# Substitutions in an antibody Fv against a Nitrososphaerota Rieske domain

Target, a Rieske domain-containing protein from Nitrososphaerota (possibly a single domain of it): MKTSLKENDVKEGKLVKVGIDKKSIVLTRVTGKLYAMDSVCSHKGGPLEQGKLEGYNLICPWHGGHFDIRNAKASPSTHWVTDLHSYPVSVDSADGKISVDTG

Starting antibody Fv: VH: EVQLVESGGGLVQPGGSLRLSCAASGYTFDYDFIHWVRQAPGKGLEWIGGILMDDGSTIFSPKFKGRFTISADTSKNTAYLQMNSLRAEDTAVYYCARSLGWKGFQYWGQGTLVTVSS VL: DIQMTQSPSSLSASVGDRVTITCRASSSDIYNPLHWYQQKPGKAPKLLIYSASTLQSGVPSRFSGSRSGTDFTLTISSLQPEDFATYYCQQYAYYYTFGQGTKVEIK

This is the structural model for those sequences.
């Protein structure tokens, strides 16, 4: 699904929430590459777009659950959260808009 | 004001047990993560483990899993550290501390002294 | 586990001195997830800096934190009498681990 965001709207290390195909998704850029995963924490529904990105480690602002932004896997060190879903991200060459493949 | 108050410390014989309490006040419980940290006399800080107050999930440093357990009573806004099979090396000041998300341990209690001596 | 090695173990300094304390992570995989605490004798620790470089509310601006690779540095730009204390780093990338501490004493 194509978003309304252009490639440069997602800055290095910044978390941007989008709604796509009835999913709430967080987008970010790490070392120039775009990543997308679910934005709703698997524990108590915390808003991951308001969290902290430490390298590839996305930390929930509520109970501090850790997720790897690359694959949405929960860290064993924060076992109260469970794995979320990650999504392929592409940029349309015609208009520069970001697309997220929600399946 | 956010306050954490530890209690239950004292003198105990080797092999004994002790339950410490951490009473929290001055805020509405949202996303509370309460930690236990100890400090032996003249030594550094050592993280023991913690508890998520809203669902009772616990986490432990691998060093402390087994002899210590952590629990909570949310009706009293209180966390507990149950220490069993105590040894001389468990002599320390025991602190509780509160964290929110990724922002560190922002609030600490005053500490309670546990002395394990024959 | 991730180990944090602080250096120096202790130092002596005068009021007005610039003081630096280093905390080195045992793993190059640690990014920025590090906090700094101050502790005075008989008192609980106090959070100074979180996420390597962000000053906690109410902490004087003479405190600053930085990172270079696996080295994290706490700097006190002009030491004040109330700054004589022990300082701890703490990693939070995988569980929690404190460094062993650095004692800052009056010269």
């Amino acid at each position: 699904m194509k978003t309304s965001l252009k490639e440069n709207d997602v800055k290095e290390g910044k978390l941007v929430k989008v709604g796509i195909d009835k999913k709430s998704i967080v987008l970010t850029r790490v070392t120039g590459k775009l990543y997308a995963m679910d934005s709703v924490c698997s524990h108590k529904g915390g808003p991951l777009e308001q969290g902290k990105l430490e390298g590839y480690n996305l930390i929930c602002p509520w109970h501090g659950g850790h997720f790897d932004i690359r694959n949405a896997k929960a860290s064993p060190s924060t076992h109260w959260v469970t794995d979320l879903h990650s999504y392929p991200v592409s940029v349309d060459s015609a208009d520069g808009k970001i697309s997220v493949d929600t399946g | 004001e956010v306050q954490l108050v530890e209690s239950g410390g004292g003198l105990v014989q080797p092999g004994g047990s002790l339950r410490l309490s951490c009473a929290a006040s001055g805020y509405t419980f949202d996303y509370d993560f309460i930690h236990w940290v100890r400090q032996a006399p003249g030594k550094g800080l050592e993280w023991i483990g913690g508890i998520l107050m809203d669902d009772g999930s616990t986490i432990f440093s691998p060093k402390f899993k087994g002899r210590f357990t952590i629990s909570a009573d949310t009706s009293k806004n209180t966390a507990y550290l149950q220490m069993n099979s105590l040894r001389a090396e468990d002599t320390a000041v025991y602190y509780c501390a509160r964290s929110l998300g990724w922002k560190g341990f922002q609030y600490w209690g005053q500490g309670t002294l546990v002395t394990v001596s024959s | 586990d991730i180990q944090m090695t602080q250096s120096p173990s202790s130092l002596s300094a005068s009021v007005g001195d610039r003081v630096t304390i280093t905390c080195r992570a045992s793993s190059s995989d640690i990014y920025n997830p590090l906090h700094w605490y101050q502790q005075k004798p008989g008192k609980a620790p106090k959070l100074l800096i979180y996420s390597a470089s962000t000053l906690q509310s109410g902490v004087p601006s003479r405190f600053s934190g930085s990172r270079s690779g696996t080295d994290f540095t706490l700097t006190i730009s002009s030491l004040q009498p109330e700054d004589f204390a022990t300082y701890y780093c703490q990693q939070y990338a995988y569980y929690y681990t404190f460094g062993q501490g650095t004692k800052v004493e009056i010269k």

The site comprised strand residues, including the target's Lys52, Glu54 and Ile59, and loops bearing His43, Trp62, His63, Ser77 and Trp80. The antibody's heavy chain (HC) lay mainly over the histidines and tryptophans, while its light chain (LC) faced Glu54 and Ser77. Residues marked HC or LC are the binder's, and numbering is sequential along each chain.

Every structure and binding effect described here was computed, and none was measured. Each variant was built from the running best, initially the starting Fv, and compared with it.

## The HC loops and the LC flank

HC Lys103, in CDR-H3, had no lasting contact with the target and was changed to Ala. Introducing this substitution lowered predicted affinity sharply, and the complex could no longer be modelled reliably. Target contacts did not explain the loss, though the lysine may have supported its own loop.

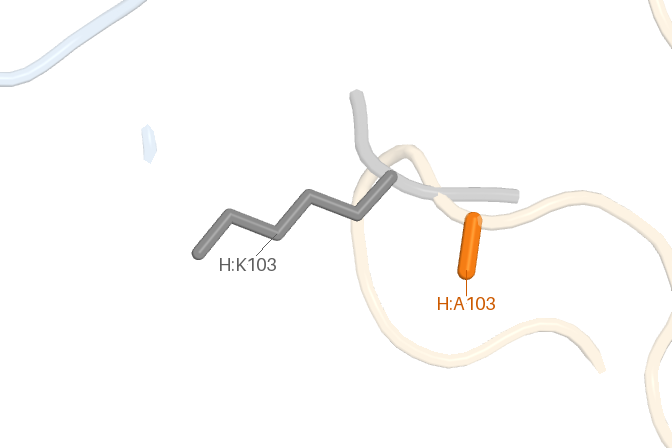
HC Lys103 to Ala, with no target residue near enough to draw; close-ups show the old side chain in gray, the new one in orange and target residues in blue. Dashes in these pictures mark polar contacts in a single prediction; only those that persist from model to model count as bonds in the text.

HC Tyr31 to Arg replaced a CDR-H1 ring that rested against the target's Trp62 and His63. The modelled interface was plausibly less stable afterward. Arginine still reached both residues, but the backbone hydrogen bond between HC Gly101 and Trp62 disappeared. A flexible, charged side chain probably fitted these rings less well than another ring did.

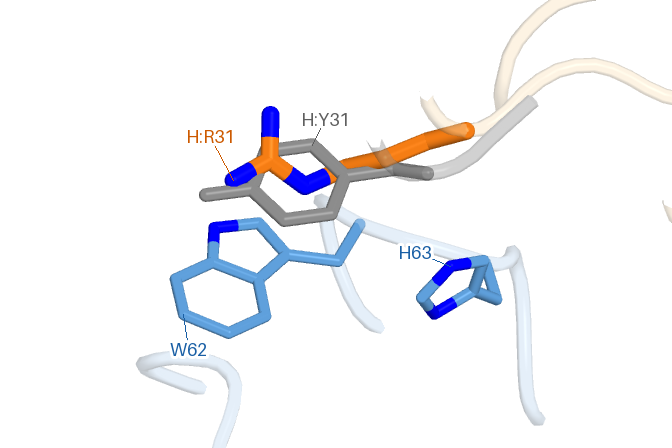
HC Tyr31 to Arg, beside the target's Trp62 and His63.

One variant combined HC Ser57 to Arg, LC Ala93 to Tyr and LC Tyr95 to Gly. The serine had grazed the target's Trp80, the alanine had brushed Asn57, His66 and Ser77, and the tyrosine had leaned on Ser77. The combination was predicted to be a major setback. No dependable binding geometry emerged, and the substitutions' separate effects could not be told apart.

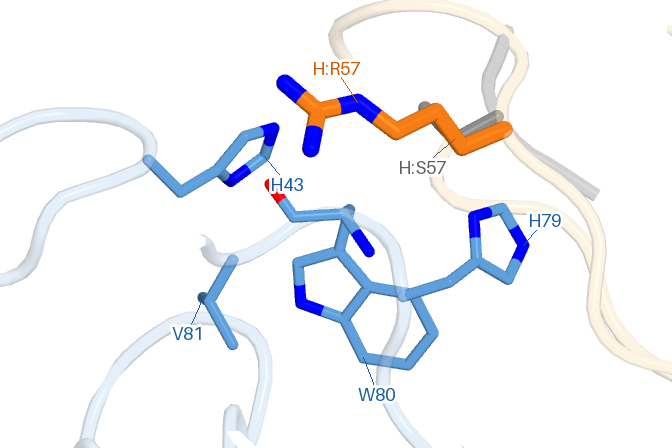
HC Ser57 to Arg, overlaid on the earlier pose, near the target's His43, His79, Trp80 and Val81.

HC Tyr31 to Ser put a small polar residue in place of the ring against Trp62 and His63. In the prediction, it strongly disfavored complex formation. Serine hardly reached either residue, HC Asp54 stopped packing against His63, and HC Gly101 again lost its bond to Trp62. Since this cost more than arginine had, bulk probably mattered here.

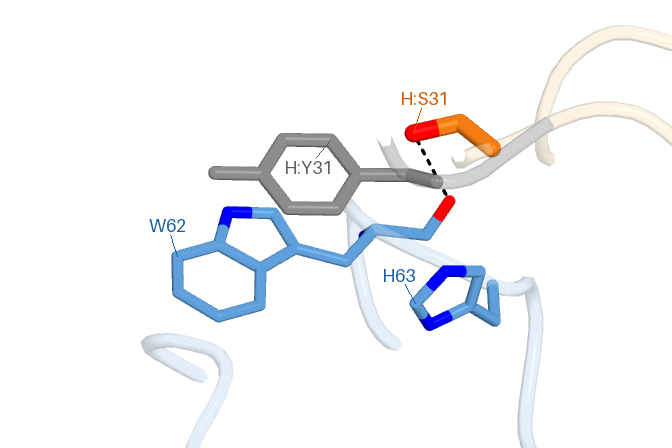
HC Tyr31 to Ser, with the target's Trp62 and His63.

HC Leu52 to Ser shortened a CDR-H2 side chain that touched the target's His63 and Trp80. The computed verdict was a severely impaired binder, with no trustworthy placement on the target. Leucine had probably supplied a nonpolar surface between the two rings that serine was too small and polar to replace.

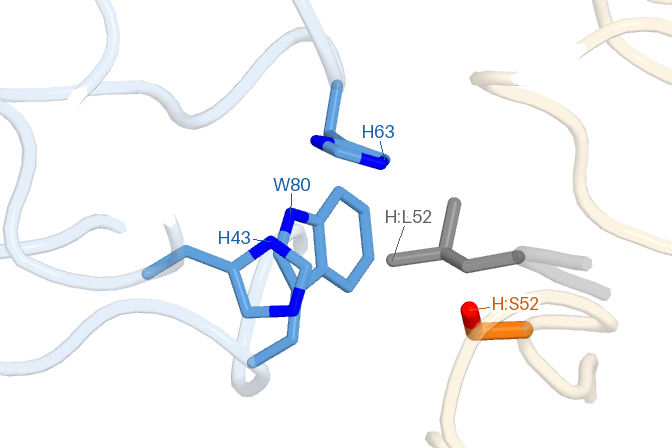
HC Leu52 to Ser, among the target's His43, His63 and Trp80.

LC Pro33 to Arg, LC Tyr92 to Asn and LC Tyr95 to Thr came together. Pro33 had skimmed the target's Glu54, Tyr92 had hydrogen-bonded to Glu54 and lain against Ile59, and Tyr95 had met Ser77. With all three, the complex was expected to be much less stable. Its arrangement was uncertain; removing two interface rings may have contributed, but no substitution was isolated.

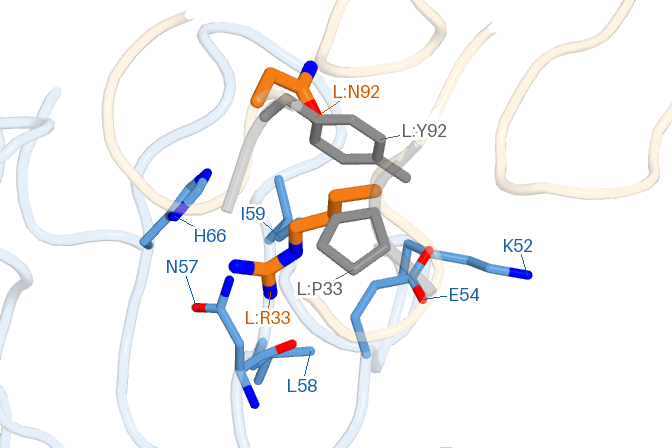
LC Pro33 to Arg and LC Tyr92 to Asn, overlaid on the earlier pose, near the target's Lys52, Glu54 and Ile59.

HC Asp54 to Leu removed a carboxylate that sat against the target's His63 and hydrogen-bonded to it. Introducing leucine cut predicted affinity steeply and left the binding mode unresolved. Leucine is of comparable size but has no side-chain hydrogen-bonding group, which suggested that His63 needed a polar partner. The starting Fv remained the running best.

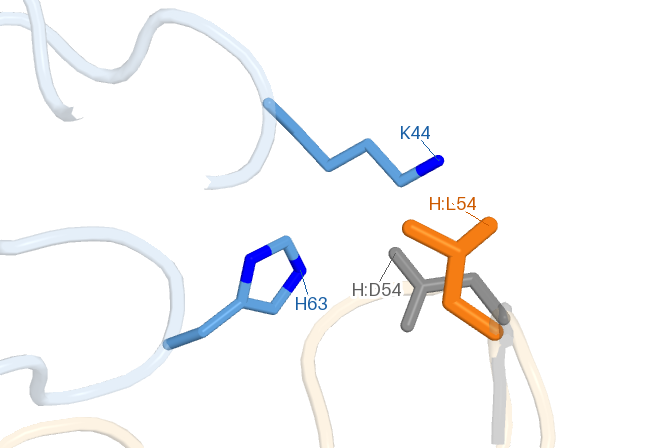
HC Asp54 to Leu, near the target's Lys44 and His63.

## CDR-H3 and the segment from Ile59 to Gly64

HC Gly101 to Pro altered the residue whose backbone hydrogen-bonded to that of the target's Trp62. The modelled interface was plausibly more stable, and this variant became the running best. Proline gave up that bond and nestled against Gly64. LC Tyr92 gained packing against Glu54, while LC Ser51 lost its hydrogen bond to it. Proline restricts backbone motion, so it may have held CDR-H3 in a suitable shape.

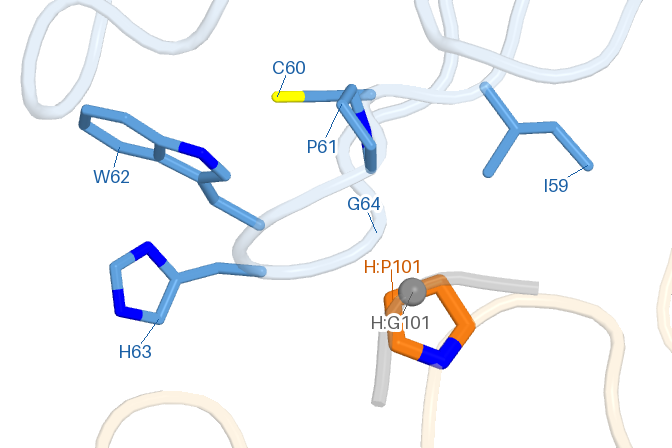
HC Gly101 to Pro, along the target's segment from Ile59 to Gly64.

HC Pro101 to Tyr was combined with HC Trp102 to Tyr and LC Pro33 to Ala. Pro101 had touched the target's Gly64; Trp102 had covered Gly51, Lys52, Ile59 and Pro61; and Pro33 had come to rest against Glu54. The set was predicted to be a wash and was not kept. Tyr101 spread over Lys52, Ile59, Cys60 and Pro61, while Tyr102 retained only Lys52, so one ring seemed to take over part of the other's job. Ala33 scarcely reached Glu54, which regained its bond to LC Ser51 but lost LC Tyr92's packing.

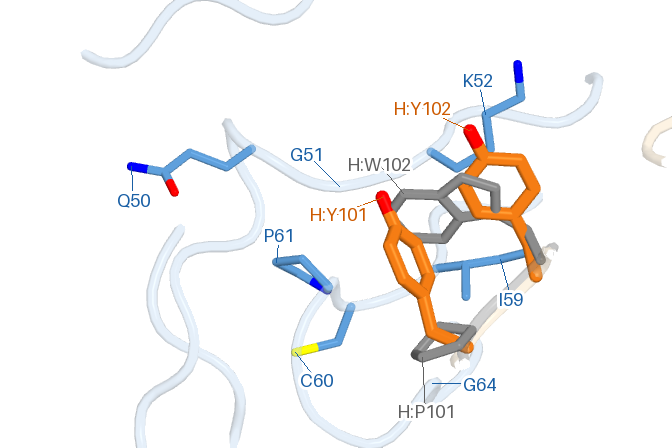
HC Pro101 to Tyr and HC Trp102 to Tyr, with target residues including Lys52, Ile59, Cys60 and Pro61.

Another variant joined HC Tyr31 to Ile, HC Asp55 to Trp and HC Pro101 to Ile. These replaced, respectively, the ring against Trp62 and His63, a hydrogen-bond partner of His43 and the contact with Gly64. Together they were computed to disfavor complex formation heavily. No credible complex was obtained, and any of the three could have contributed.

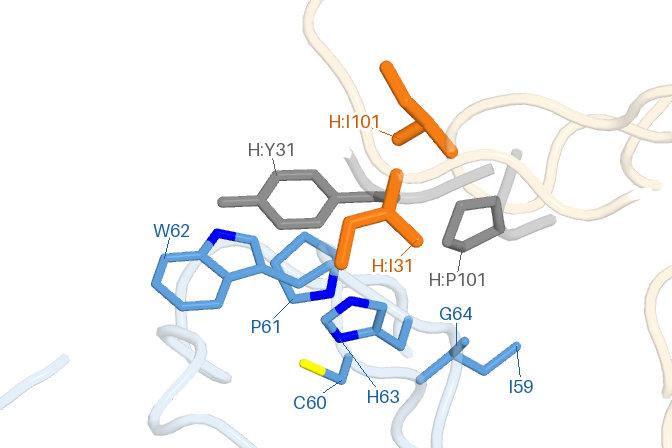
HC Pro101 to Ile and HC Tyr31 to Ile, overlaid on the earlier pose, beside the target's Trp62, His63 and Gly64.

## CDR-L3 and the neighboring HC contacts

LC Ala93 to Tyr was tried alone, at a position whose backbone now hydrogen-bonded to the target's His66. The predicted verdict was an improved binder, which became the running best. Tyrosine kept that bond and laid its ring against Asn57, and LC Ser51 recovered its bond to Glu54. The added surface probably helped. This substitution had earlier been part of a much poorer combination, though one that still had HC Gly101.

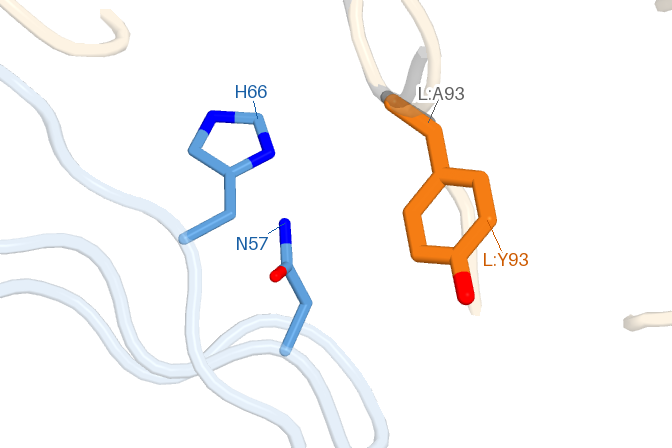
LC Ala93 to Tyr, next to the target's Asn57 and His66.

HC Pro101 to Tyr, replacing the contact with Gly64, was then tested by itself. With this substitution, the complex was expected to be far less stable, and no well-defined pose was found. Tyr101 had been tolerated alongside HC Tyr102 and LC Ala33, so it may have competed for space with the retained HC Trp102. LC position 93 also differed between the two variants.

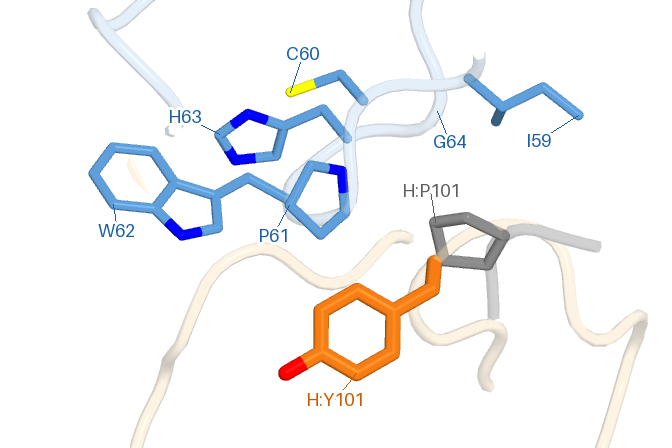
HC Pro101 to Tyr, by the target's residues Ile59 through Gly64.

HC Phe33 to Met exchanged a CDR-H1 ring that lay against the target's Trp80. Introducing methionine left predicted affinity about the same, and phenylalanine was retained. Methionine also contacted Trp80, suggesting that nonpolar bulk sufficed here without an aromatic ring.

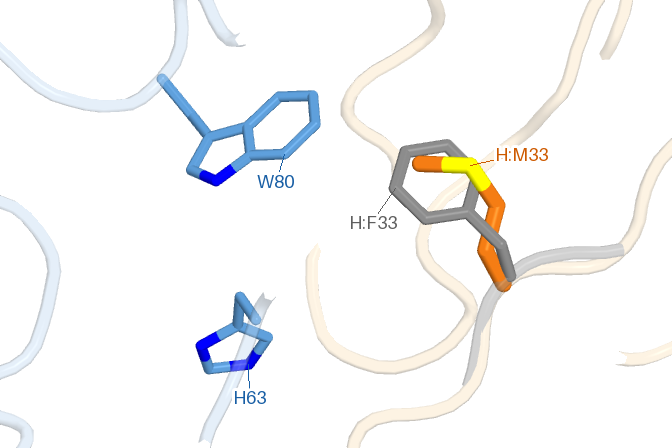
HC Phe33 to Met, near the target's His63 and Trp80.

HC Pro101 to Ile placed a branched hydrophobic residue at the Gly64 contact. The modelled interface was plausibly much less stable. Isoleucine touched His63 as well as Gly64, so simple loss of contact was not the explanation. Proline's compact shape or backbone constraint probably mattered more.

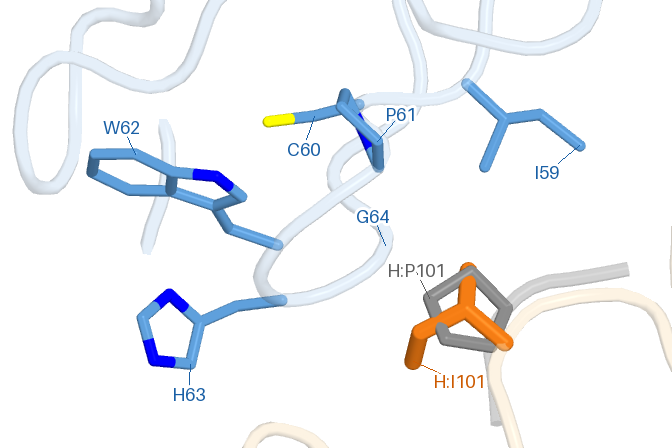
HC Pro101 to Ile, with target residues including His63 and Gly64.

HC Pro101 to Thr put a smaller, polar side chain at the same position against Gly64. It was predicted to be a large setback. Threonine contacted Pro61 instead of Gly64. Its modest size made crowding a less likely cause, again pointing to proline's control of loop shape.

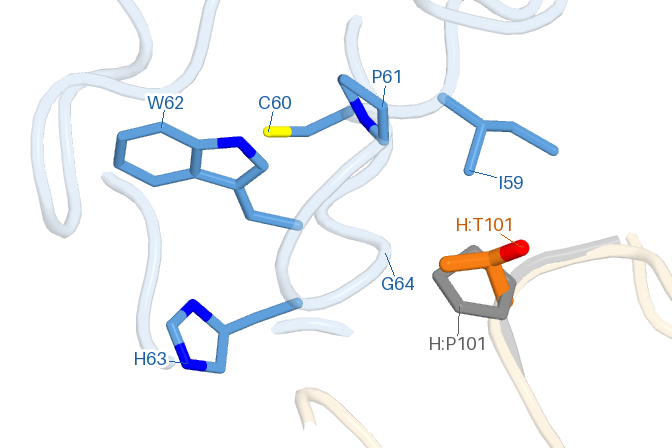
HC Pro101 to Thr, with target residues including Pro61 and Gly64.

## The LC surface from Glu54 to Ser77

LC Ile30 to Val, LC Tyr31 to Phe and LC Pro33 to Ser were combined in CDR-L1. Ile30 had no persistent target contact, Tyr31 lay against Gly55, and Pro33 against Glu54. The set was predicted to favor complex formation and became the running best. Val30 still made no steady contact, but Phe31 stretched across Glu54, Gly55 and Tyr56. Ser33 hydrogen-bonded to Glu54, and LC Ser51 added a bond to Lys52. A hydroxyl suits a carboxylate and broader ring contact may have helped, but the credit belonged to the set.

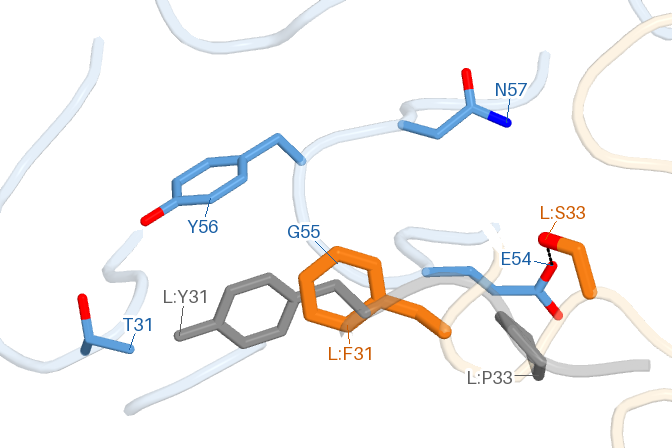
LC Tyr31 to Phe and LC Pro33 to Ser, facing the target's Glu54, Gly55 and Tyr56.

HC Tyr31 to Met was combined with LC Ser51 to Trp and LC Tyr93 to Gln. Tyr31 had contacted Trp62 and His63, Ser51 had hydrogen-bonded to Lys52 and Glu54, and Tyr93 had touched Asn57 while its backbone bonded to His66. The computed verdict was a greatly impaired binder.

Met31 and Gln93 kept their predecessors' contacts, and Gln93 added a hydrogen bond to Asn57. Trp51 lay against Lys52 and Glu54 but bonded only to Glu54, which also gained a bond to the LC Asn32 backbone. Meanwhile, HC Leu52 lost packing against Trp80, HC Asp54 against His63, and LC Phe31 against Tyr56. These scattered losses suggested a poorer overall fit that the new bonds could not offset, with no single cause identified.

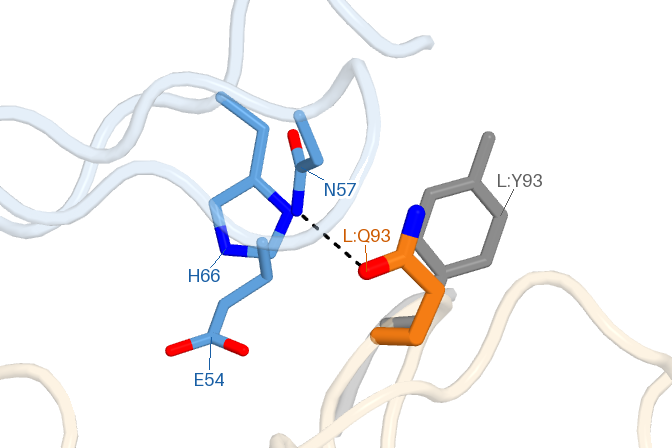
LC Tyr93 to Gln, with the target's Glu54, Asn57 and His66.

LC Tyr94 to Ile replaced a CDR-L3 ring resting on the target's Pro76 and Ser77. With isoleucine, the complex was expected to be about as stable as before, and tyrosine was retained. Ile94 touched only Ser77; HC Ile59 gained contact with Ser77, while HC Leu52 lost Trp80. These shifts may have roughly cancelled.

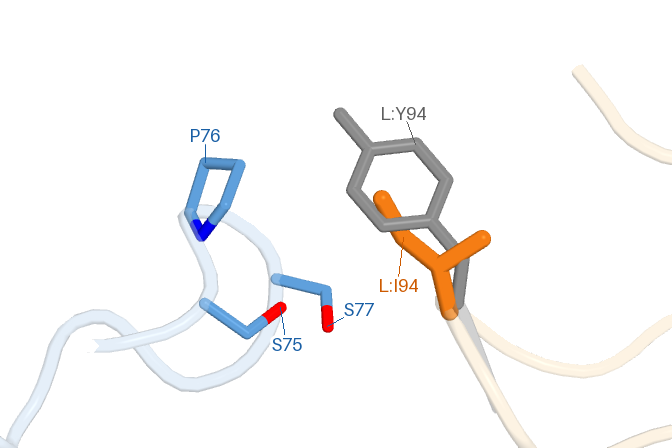
LC Tyr94 to Ile, beside the target's Ser75, Pro76 and Ser77.

## The resulting complex

The best design overall carried HC Gly101 to Pro, LC Ala93 to Tyr, LC Ile30 to Val, LC Tyr31 to Phe and LC Pro33 to Ser. It was predicted to bind far better than the starting Fv, and its interface was modelled with confidence.

Final Fv: VH: EVQLVESGGGLVQPGGSLRLSCAASGYTFDYDFIHWVRQAPGKGLEWIGGILMDDGSTIFSPKFKGRFTISADTSKNTAYLQMNSLRAEDTAVYYCARSLPWKGFQYWGQGTLVTVSS VL: DIQMTQSPSSLSASVGDRVTITCRASSSDVFNSLHWYQQKPGKAPKLLIYSASTLQSGVPSRFSGSRSGTDFTLTISSLQPEDFATYYCQQYYYYYTFGQGTKVEIK

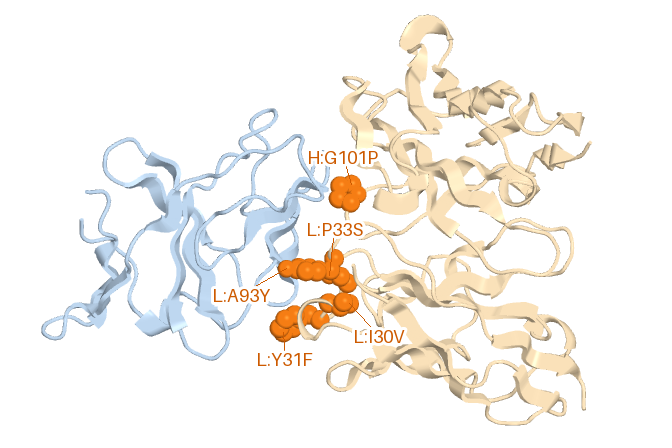
The whole final complex, with the target in pale blue, the binder in pale orange and side chains that differ from the start as orange spheres.

## What the target wants from a binder

Around the target's Trp62, His63 and Trp80, the predictions favored a ring at HC Tyr31, nonpolar bulk at HC Leu52 and a hydrogen-bonding partner at HC Asp54. HC position 33 accepted Phe or Met. In CDR-H3, they favored Pro101 against Gly64, beside Trp102 covering Gly51, Lys52, Ile59 and Pro61.

On the LC side, the favored design surrounded Glu54 with hydroxyls from Ser33, Ser51 and Tyr92, and placed Phe31 along Glu54 to Tyr56, although none of these was tested alone. LC Tyr93 against Asn57 helped as a single substitution, while LC position 94 accepted Tyr or Ile.

The predictions argued against Arg or Ser at HC 31, Ser at HC 52, Leu at HC 54, and Tyr, Ile or Thr as lone replacements for HC Pro101. They also favored keeping HC Lys103 over Ala, despite its lack of steady contact with the target.